# Fitting a nanobody to a YceI-like domain

How can a binder cover a surface where oily side chains lie beside acidic groups and exposed backbone? Burying hydrocarbon is generally favorable, but polar groups that lose their water need new partners. This site on a YceI-like domain-containing protein from Actinomycetes poses that problem to a nanobody. All structures and effects on binding here are computed, not measured.

Target sequence: MNVDGTWQLTMLTGGGEETVELVLRSAGETLNGTFDGRPISEGELRGAEVTFTASITSPLKAKIKCAAALDGDAMRGEAKAIFLTVPFTATRMPTPGNPS

Starting nanobody: QVQLQESGGGLVQAGGSLRLSCAASGSISSALFLGWYRQAPGKLRELVAAISGQGNTGYADSVKGRFTISRDNAKNTVYLQMNSLKAEDTAVYYCNAVYGLLRSAKQYWGQGTQVTVSS

Predicted complex (target, then binder):
């Protein structure tokens, strides 16, 4: 399984969908990258399990803990913050270094 | 634009109950979440309870098991049932409605309603 690349991540809200860019680069079991242009932290890849922490400032300031299962060019998971769990999906976008 | 108006605050003895209501001037059915915050004098505003558009709820640890958030989409109203009230629950309580996320996020706030818990 190859997690590296640029992903179109879609959060599934009750009133619609919100899409952001997720960039992931692995180094062993460690994941680095960005969520909506902001660095992620605590990124890990364990088999097909992808976890990381992202920071958001809108609608309110929060750190969100994301966990997903990787399946080829797709991921399905959940973003969790205090009092709120938001499901998401992500689809790998073509890049020069990431054959689809 | 959505306007929010809280009601149901007041003075209550410790151990008592209050039910707060928040009436919205527009539809709440498409809100990402609806929430109650509180702020005591000299303290930061804190999230007390939230309910998502799909009905998932969350609570601050300090109120878990005592407070219940609920919503009535037909009446465009969100509620906070507060049981087993303590002096530490004394605060102004604010209703909050959030539509969208990240760049499309819009937040609306009520004027607040005072809750005072006497010992």
């Amino acid at each position: 399984m190859n997690v590296d690349g640029t992903w179109q991540l879609t959060m599934l809200t009750g009133g619609g969908e919100e899409t952001v860019e997720l960039v992931l680069r692995s180094a062993g079991e460690t994941l680095n990258g960005t969520f909506d242009g902001r660095p992620i932290s605590e990124g890990e890849l364990r088999g097909a399990e992808v976890t990381f922490t992202a920071s958001i400032t809108s609608p309110l300031k929060a750190k969100i803990k994301c966990a997903a299962a990787l399946d080829g060019d797709a991921m399905r998971g959940e973003a969790k913050a205090i009092f709120l769990t938001v499901p998401f999906t992500a689809t790998r976008m073509p890049t020069p270094g990431n054959p689809s | 634009q959505v306007q929010l108006q809280e009601s149901g605050g007041g003075l209550v003895q410790a151990g008592g109950s209050l039910r707060l209501s928040c009436a919205a001037s527009g539809s709440i059915s498409s809100a990402l979440f609806l929430g109650w915050y509180r702020q005591a004098p000299g303290k930061l505003r804190e999230l007390v309870a939230a309910i998502s558009g799909q009905g998932n709820t969350g609570y601050a640890d300090s109120v878990k098991g005592r407070f219940t958030i609920s919503r009535d989409n037909a009446k465009n109203t969100v509620y906070l049932q507060m049981n087993s009230l303590k002096a530490e629950d004394t605060a102004v309580y604010y209703c909050n409605a959030v539509y969208g996320l990240l760049r499309s996020a819009k937040q609306y706030w009520g004027q607040g309603t005072q809750v005072t818990v006497s010992s």

Numbering runs sequentially along each chain, without an antibody scheme. Every substitution is made in the binder, on the best design so far, called the reference.

## The binding loops and the target's nonpolar surface

Binder Ser30 grazes target Gly15, while Leu101, in the binder's CDR3 loop, rests against target Met11 and Glu18. Does the Ser30Gln + Leu101His design retain less predicted affinity than the start? Yes, far less. No reliable pose emerges, so contacts cannot show which substitution is responsible.

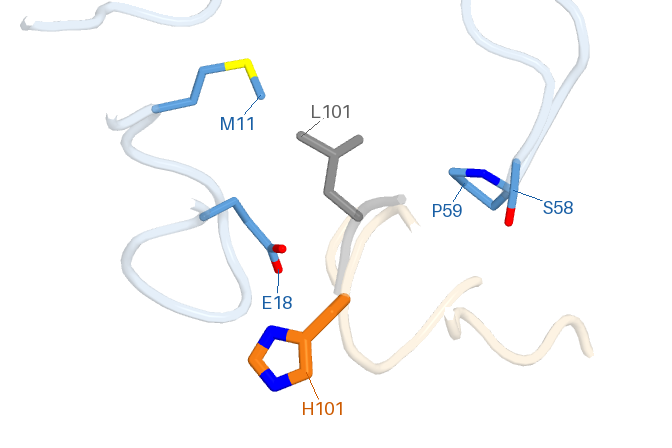
Leu101His near target Met11, Glu18, Ser58 and Pro59, with the old side chain gray, the new one orange and target residues blue. Only one of the repeated predictions is pictured each time, with dashes for its possible hydrogen bonds; the text goes by what most predictions agree on, which may be fewer bonds.

In CDR1, binder Phe33 lies against target Leu60 and Leu84; binder Tyr99 has no steady target contact. If the binder carried Phe33Tyr + Tyr99Trp, would predicted binding get stronger? Yes, and this design becomes the reference.

Tyr33 meets target Pro59, Leu60 and Phe83, binder Leu102 gains target Glu18, and Trp99 still finds no lasting partner. The tyrosine ring may sit better on this nonpolar patch, although an indirect effect of Trp99 remains possible.

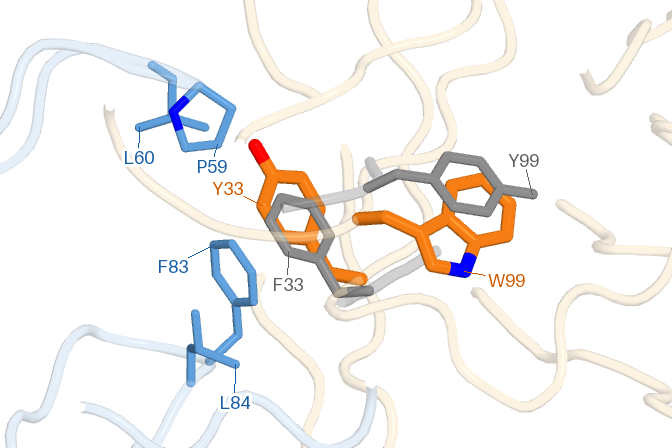
Phe33Tyr + Tyr99Trp with target Pro59, Leu60, Phe83 and Leu84.

Binder Tyr33 shares target Phe83 with Ala50 of CDR2. Is the Tyr33Arg + Ala50Arg design expected to hold on as well as the reference? No, much less well. The complex cannot be modelled with confidence; placing positive charges against an oily patch is a plausible cause.

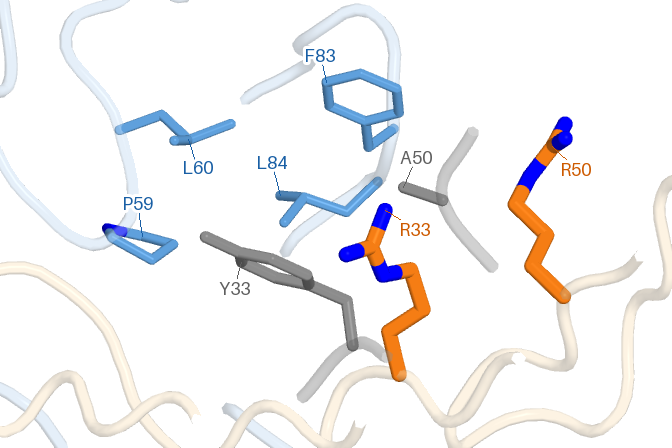
Tyr33Arg + Ala50Arg with target Pro59, Leu60, Phe83 and Leu84.

Binder Leu32 touches target Thr13 and Leu84, and binder Ser52 brushes target Phe83 and Leu84. Does Leu32Ile + Ser52Asn make a weaker binder in the model? Yes, far weaker. Both substitutions look mild, but without a dependable pose the loss goes unexplained.

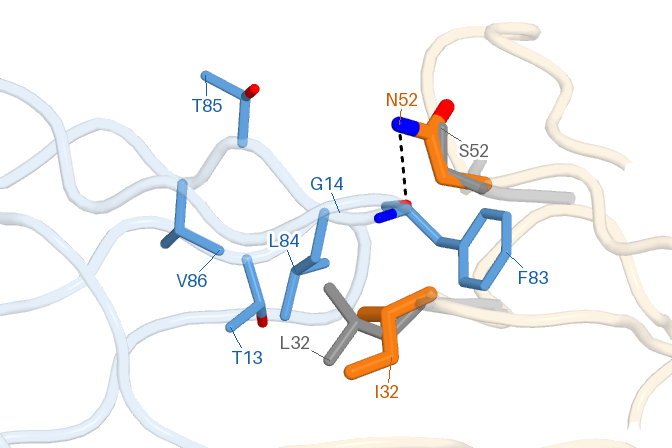
Leu32Ile + Ser52Asn with target Thr13, Phe83, Leu84 and their neighbors.

## CDR2 and the region around target Phe83

Binder Gln54 just reaches target Thr85, and binder Ala105 sits on target Pro59. Does the Gln54Leu + Ala105Pro design retain less computed affinity than the reference? Yes, it retains less.

Leu54 meets target Thr85 and Pro87, and Pro105 stays on target Pro59. Other contacts shift both ways, with binder Tyr33 trading target Leu60 for Leu84 and binder Leu101 losing target Thr13. Proline may constrain CDR3 unfavorably, though its effect is not isolated.

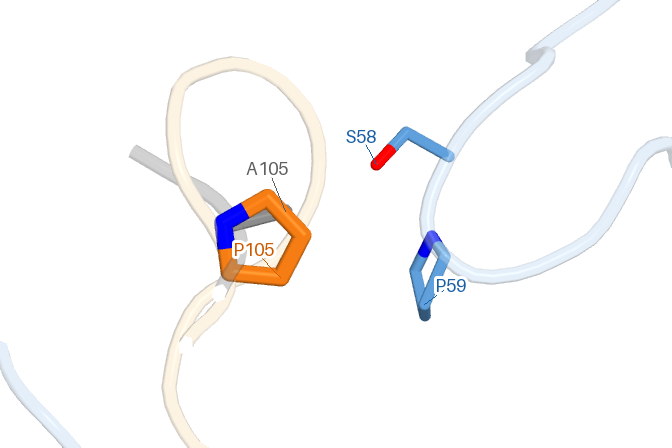
Ala105Pro beside target Ser58 and Pro59.

Binder Gly58, which lacks a side chain, hardly reaches target Phe83. If the binder carried Gly58Tyr, would modelled binding get stronger? Yes, and the substitution is carried forward.

Tyr58 lies against target Ile82 and Phe83, so its ring probably covers nonpolar surface that glycine leaves open. Elsewhere, binder Tyr33 gains target Leu84, binder Leu101 gains target Val86, and binder Leu102 exchanges target Val20 for Met11.

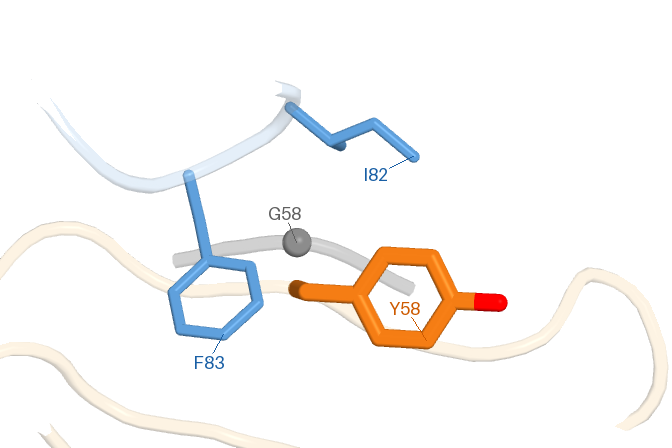
Gly58Tyr beside target Ile82 and Phe83.

Binder Leu32 now leans on target Leu84, while binder Tyr58 covers target Ile82 and Phe83. Is the Leu32Asn + Tyr58Asn design predicted to hold on as well as before? No, far less well. It has no trustworthy pose, but small polar amides are probably poor replacements for these larger packing groups.

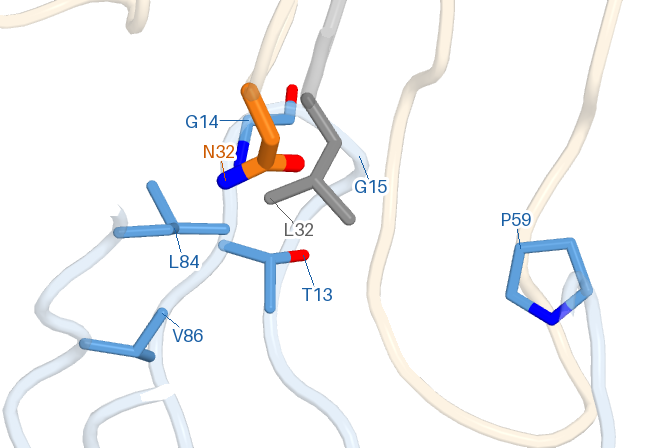
Leu32Asn with target Thr13, Pro59, Leu84, Val86 and nearby glycines.

Binder Ser52 skims target Phe83 and Leu84, and binder Ser104 hydrogen-bonds to target Glu18. Does Ser52Asn + Ser104Tyr weaken predicted binding? Yes, it does.

Asn52 gains a hydrogen bond to the backbone of target Phe83, while Tyr104 rests against target Glu18 without serine's bond. Losing that bond may outweigh the gains, which include a backbone hydrogen bond from binder Leu101 to the same glutamate, but either substitution could be responsible.

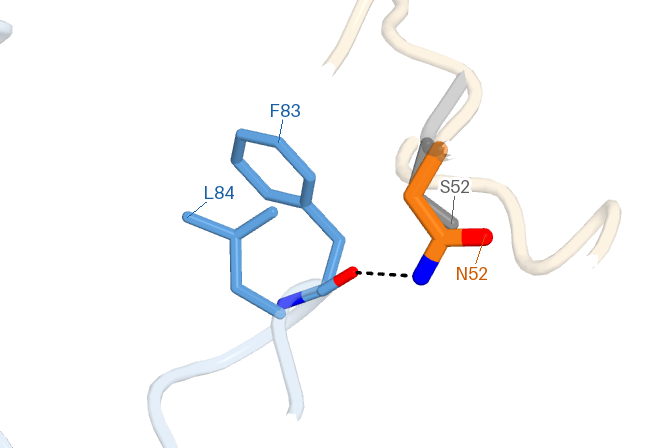
Ser52Asn beside target Phe83 and Leu84.

Consider again binder Leu32, against target Leu84. Does a design with Leu32Asn alone retain less predicted affinity? Yes, far less. Asn32 makes only glancing contact with target Thr13, Gly14 and Leu84, suggesting that leucine's nonpolar packing matters. The earlier loss with Leu32Asn + Tyr58Asn therefore says little about binder position 58.

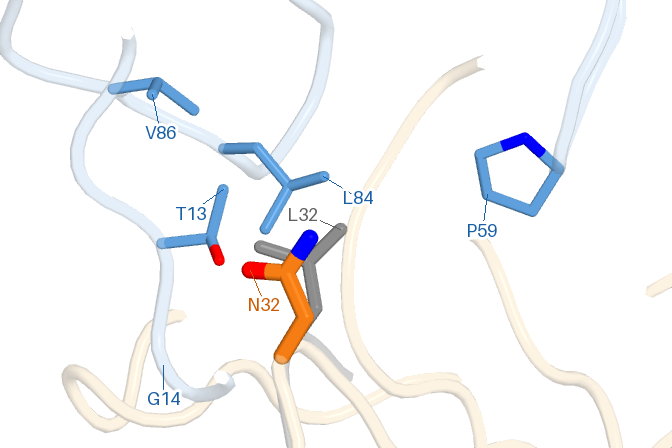
Leu32Asn with target Thr13, Gly14, Pro59, Leu84 and Val86.

## CDR3 along target Ile56 to Pro59

Binder Gly100 lightly touches target Pro59, and binder Ala105 fits against target Ser58 and Pro59. If the binder carried Gly100Lys + Ala105Tyr, would computed binding get stronger? No, it would weaken sharply. No convincing pose results. The larger side chains may crowd the interface, or the loop may need glycine's flexibility.

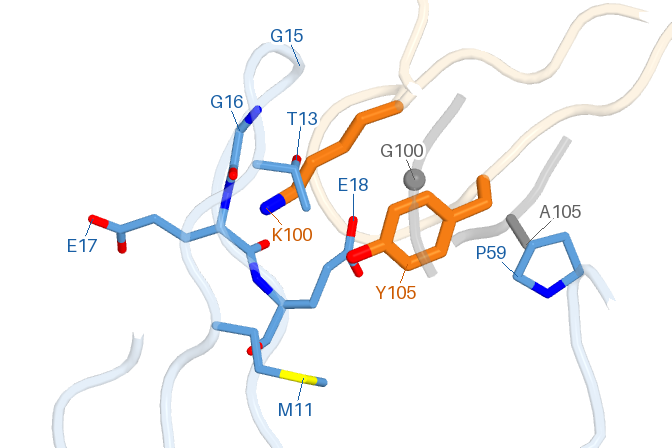
Gly100Lys + Ala105Tyr laid onto the earlier design's pose, near target Met11, Thr13, Glu18 and Pro59.

Binder Leu102 nestles against target Met11 and Ile56, its backbone hydrogen-bonded to target Ser58. Is the Leu102Asp design expected to hold on as well as the reference? No, much less well.

Asp102 keeps contact with target Ile56 and a backbone bond to Ser58, adding hydrogen bonds to target Thr57 and a salt bridge to Arg38. However, it also approaches the negative charge of target Asp36. Repulsion and the cost of stripping water from a carboxylate probably outweigh the new bonds.

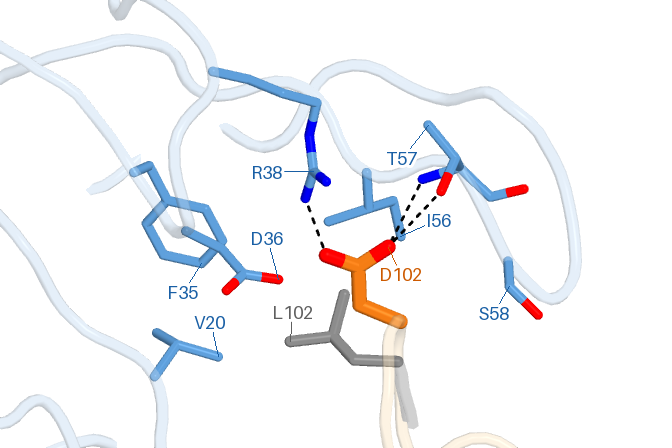
Leu102Asp with target Asp36, Arg38, Ile56, Thr57 and Ser58.

Asparagine offers a neutral replacement for that same leucine on target Met11 and Ile56. Does Leu102Asn make a weaker binder in the model? Yes, though the loss is smaller than with aspartate.

Asn102 hydrogen-bonds to target Asp36, Arg38 and the Ser58 backbone, and touches target Glu18, but leaves leucine's nonpolar partners. Together, these designs suggest that polarity is costly here and that negative charge adds a further penalty.

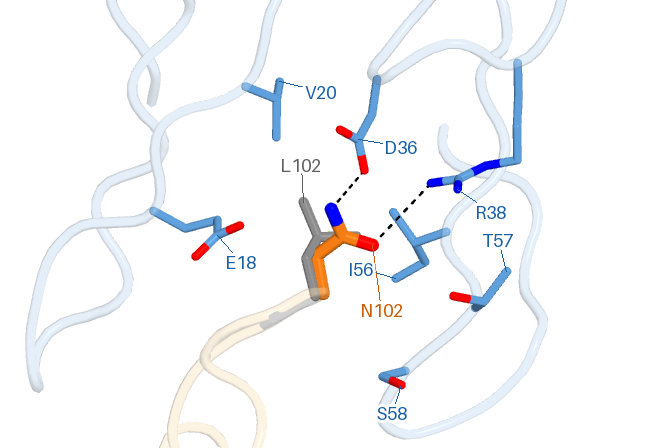
Leu102Asn with target Glu18, Asp36, Arg38, Ile56 and Ser58.

## The surface around target Thr13, Pro59 and Leu84

Binder Gly53 has no steady target partner, while binder Leu101 contacts target Met11, Thr13 and Val86. Does the Gly53Asp + Leu101Ile design retain less predicted affinity? No, it holds more, and becomes the reference.

Ile101 keeps target Met11 and Thr13 and reaches Ile56 and Pro59 in place of Val86. Asp53 makes no lasting contact, but nearby binder Ser52 and Asn56 settle against target Phe83. Isoleucine's shape, an adjustment of CDR2, or both could explain the gain.

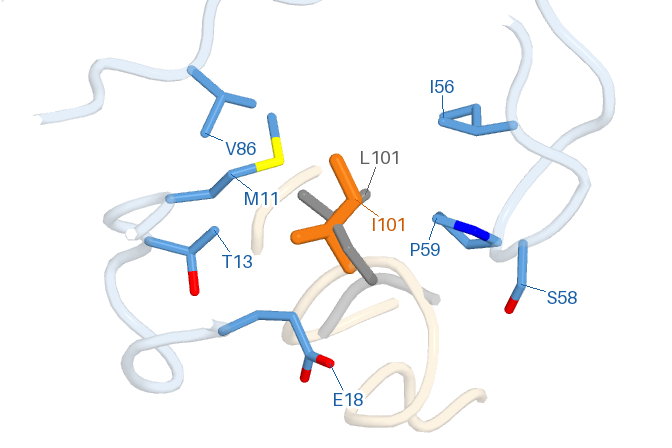
Leu101Ile with target Met11, Thr13, Ile56, Pro59 and Val86.

Binder Ser30 rests on target Gly14, and binder Tyr33 spans target Pro59, Leu60, Phe83 and Leu84. If the binder carried Ser30Ala + Tyr33Trp, would predicted binding get stronger? No, it would weaken greatly.

Trp33 keeps the same partners, Ala30 only brushes target Gly14 and Gly15, and binder Ile101 loses target Pro59. The larger ring may displace its neighbors, but these modest changes do not fully explain the loss.

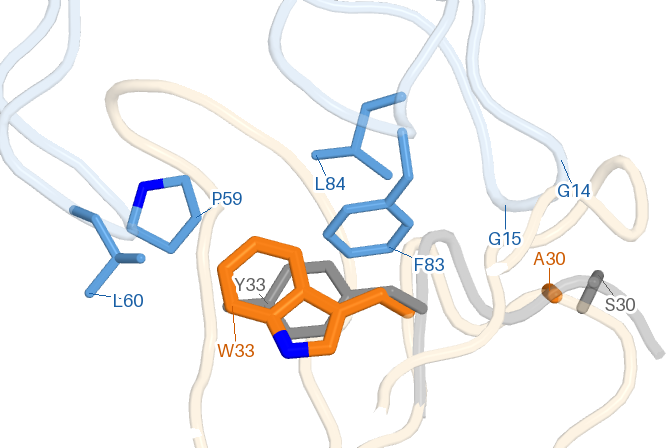
Ser30Ala + Tyr33Trp with target Gly14, Gly15, Pro59, Leu60, Phe83 and Leu84.

Binder Leu32 still lies against target Leu84. Is a design with Leu32Ile alone predicted to hold on as well as before? No, far less well.

Ile32 meets target Thr13 instead, and binder Ser30 loses its packing on target Gly14, although some contacts form elsewhere. Isoleucine branches closer to the backbone than leucine does. Since asparagine also fares poorly, this position seems to need leucine's shape as well as its oiliness.

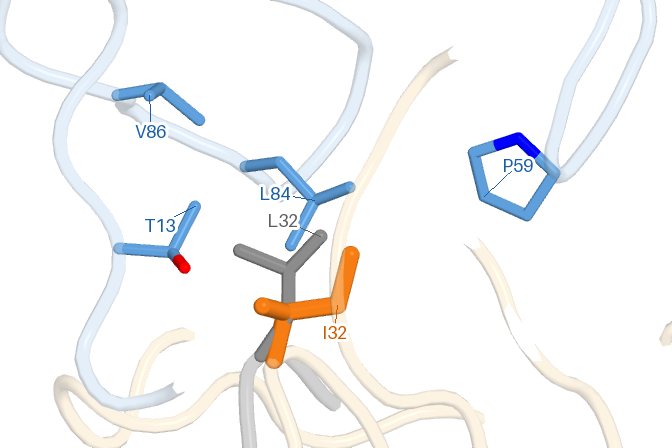
Leu32Ile with target Thr13, Pro59, Leu84 and Val86.

Binder Gln54 grazes target Thr85, and binder Ile101 touches target Met11, Thr13, Ile56 and Pro59. Does Gln54Gly + Ile101Leu weaken computed binding? Yes, so the reference stays.

Gly54 has no steady target contact, and Leu101 exchanges target Ile56 for Val86. This fits a preference for isoleucine, but both comparisons with leucine include a CDR2 substitution, so neither proves it.

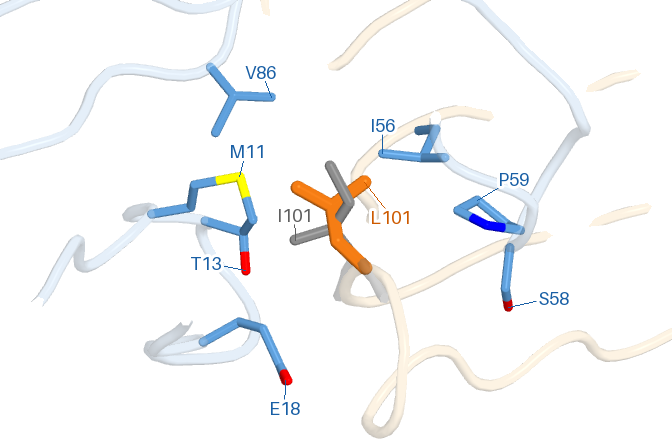
Ile101Leu with target Met11, Thr13, Ile56, Pro59 and Val86.

## The whole interface

The best design carries Phe33Tyr + Gly53Asp + Gly58Tyr + Tyr99Trp + Leu101Ile. It is predicted to bind far better than the start, with a confidently modelled interface.

Final nanobody: QVQLQESGGGLVQAGGSLRLSCAASGSISSALYLGWYRQAPGKLRELVAAISDQGNTYYADSVKGRFTISRDNAKNTVYLQMNSLKAEDTAVYYCNAVWGILRSAKQYWGQGTQVTVSS

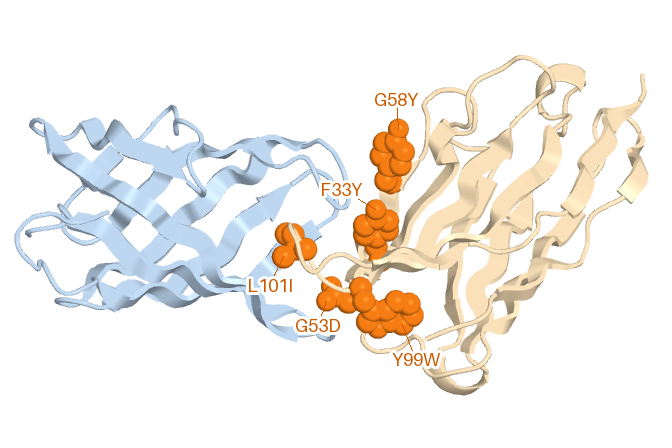
The final complex, with the target pale blue, the binder pale orange and side chains that differ from the start as orange spheres.

The predictions favor closely fitted nonpolar side chains: binder Leu32 on target Leu84, binder Tyr33 across target Pro59, Leu60, Phe83 and Leu84, and binder Tyr58 on target Phe83. In CDR3 they favor aliphatic residues, with Ile101 against target Met11, Thr13, Ile56 and Pro59, and binder Leu102 against target Glu18, Phe35 and Ile56. Single substitutions support the choices at binder positions 32, 58 and 102; those at 33 and 101 rest on paired changes, and the contributions of binder Asp53 and Trp99 remain unknown.

Polar contacts complete the modelled fit. The backbone of binder Leu102 bonds to target Ser58, binder Arg103 pairs with target Glu18 and Asp36, and binder Ser104 bonds to target Glu18. Binder Ser52 and Gln107 bond to the target backbone at Phe83 and Pro59, respectively.

The predictions argue against asparagine or isoleucine at binder position 32 and against aspartate or asparagine at 102, even when new hydrogen bonds appear. More tentatively, they discourage arginines facing target Phe83 and enlarging the small binder residues at 52, 100, 104 and 105.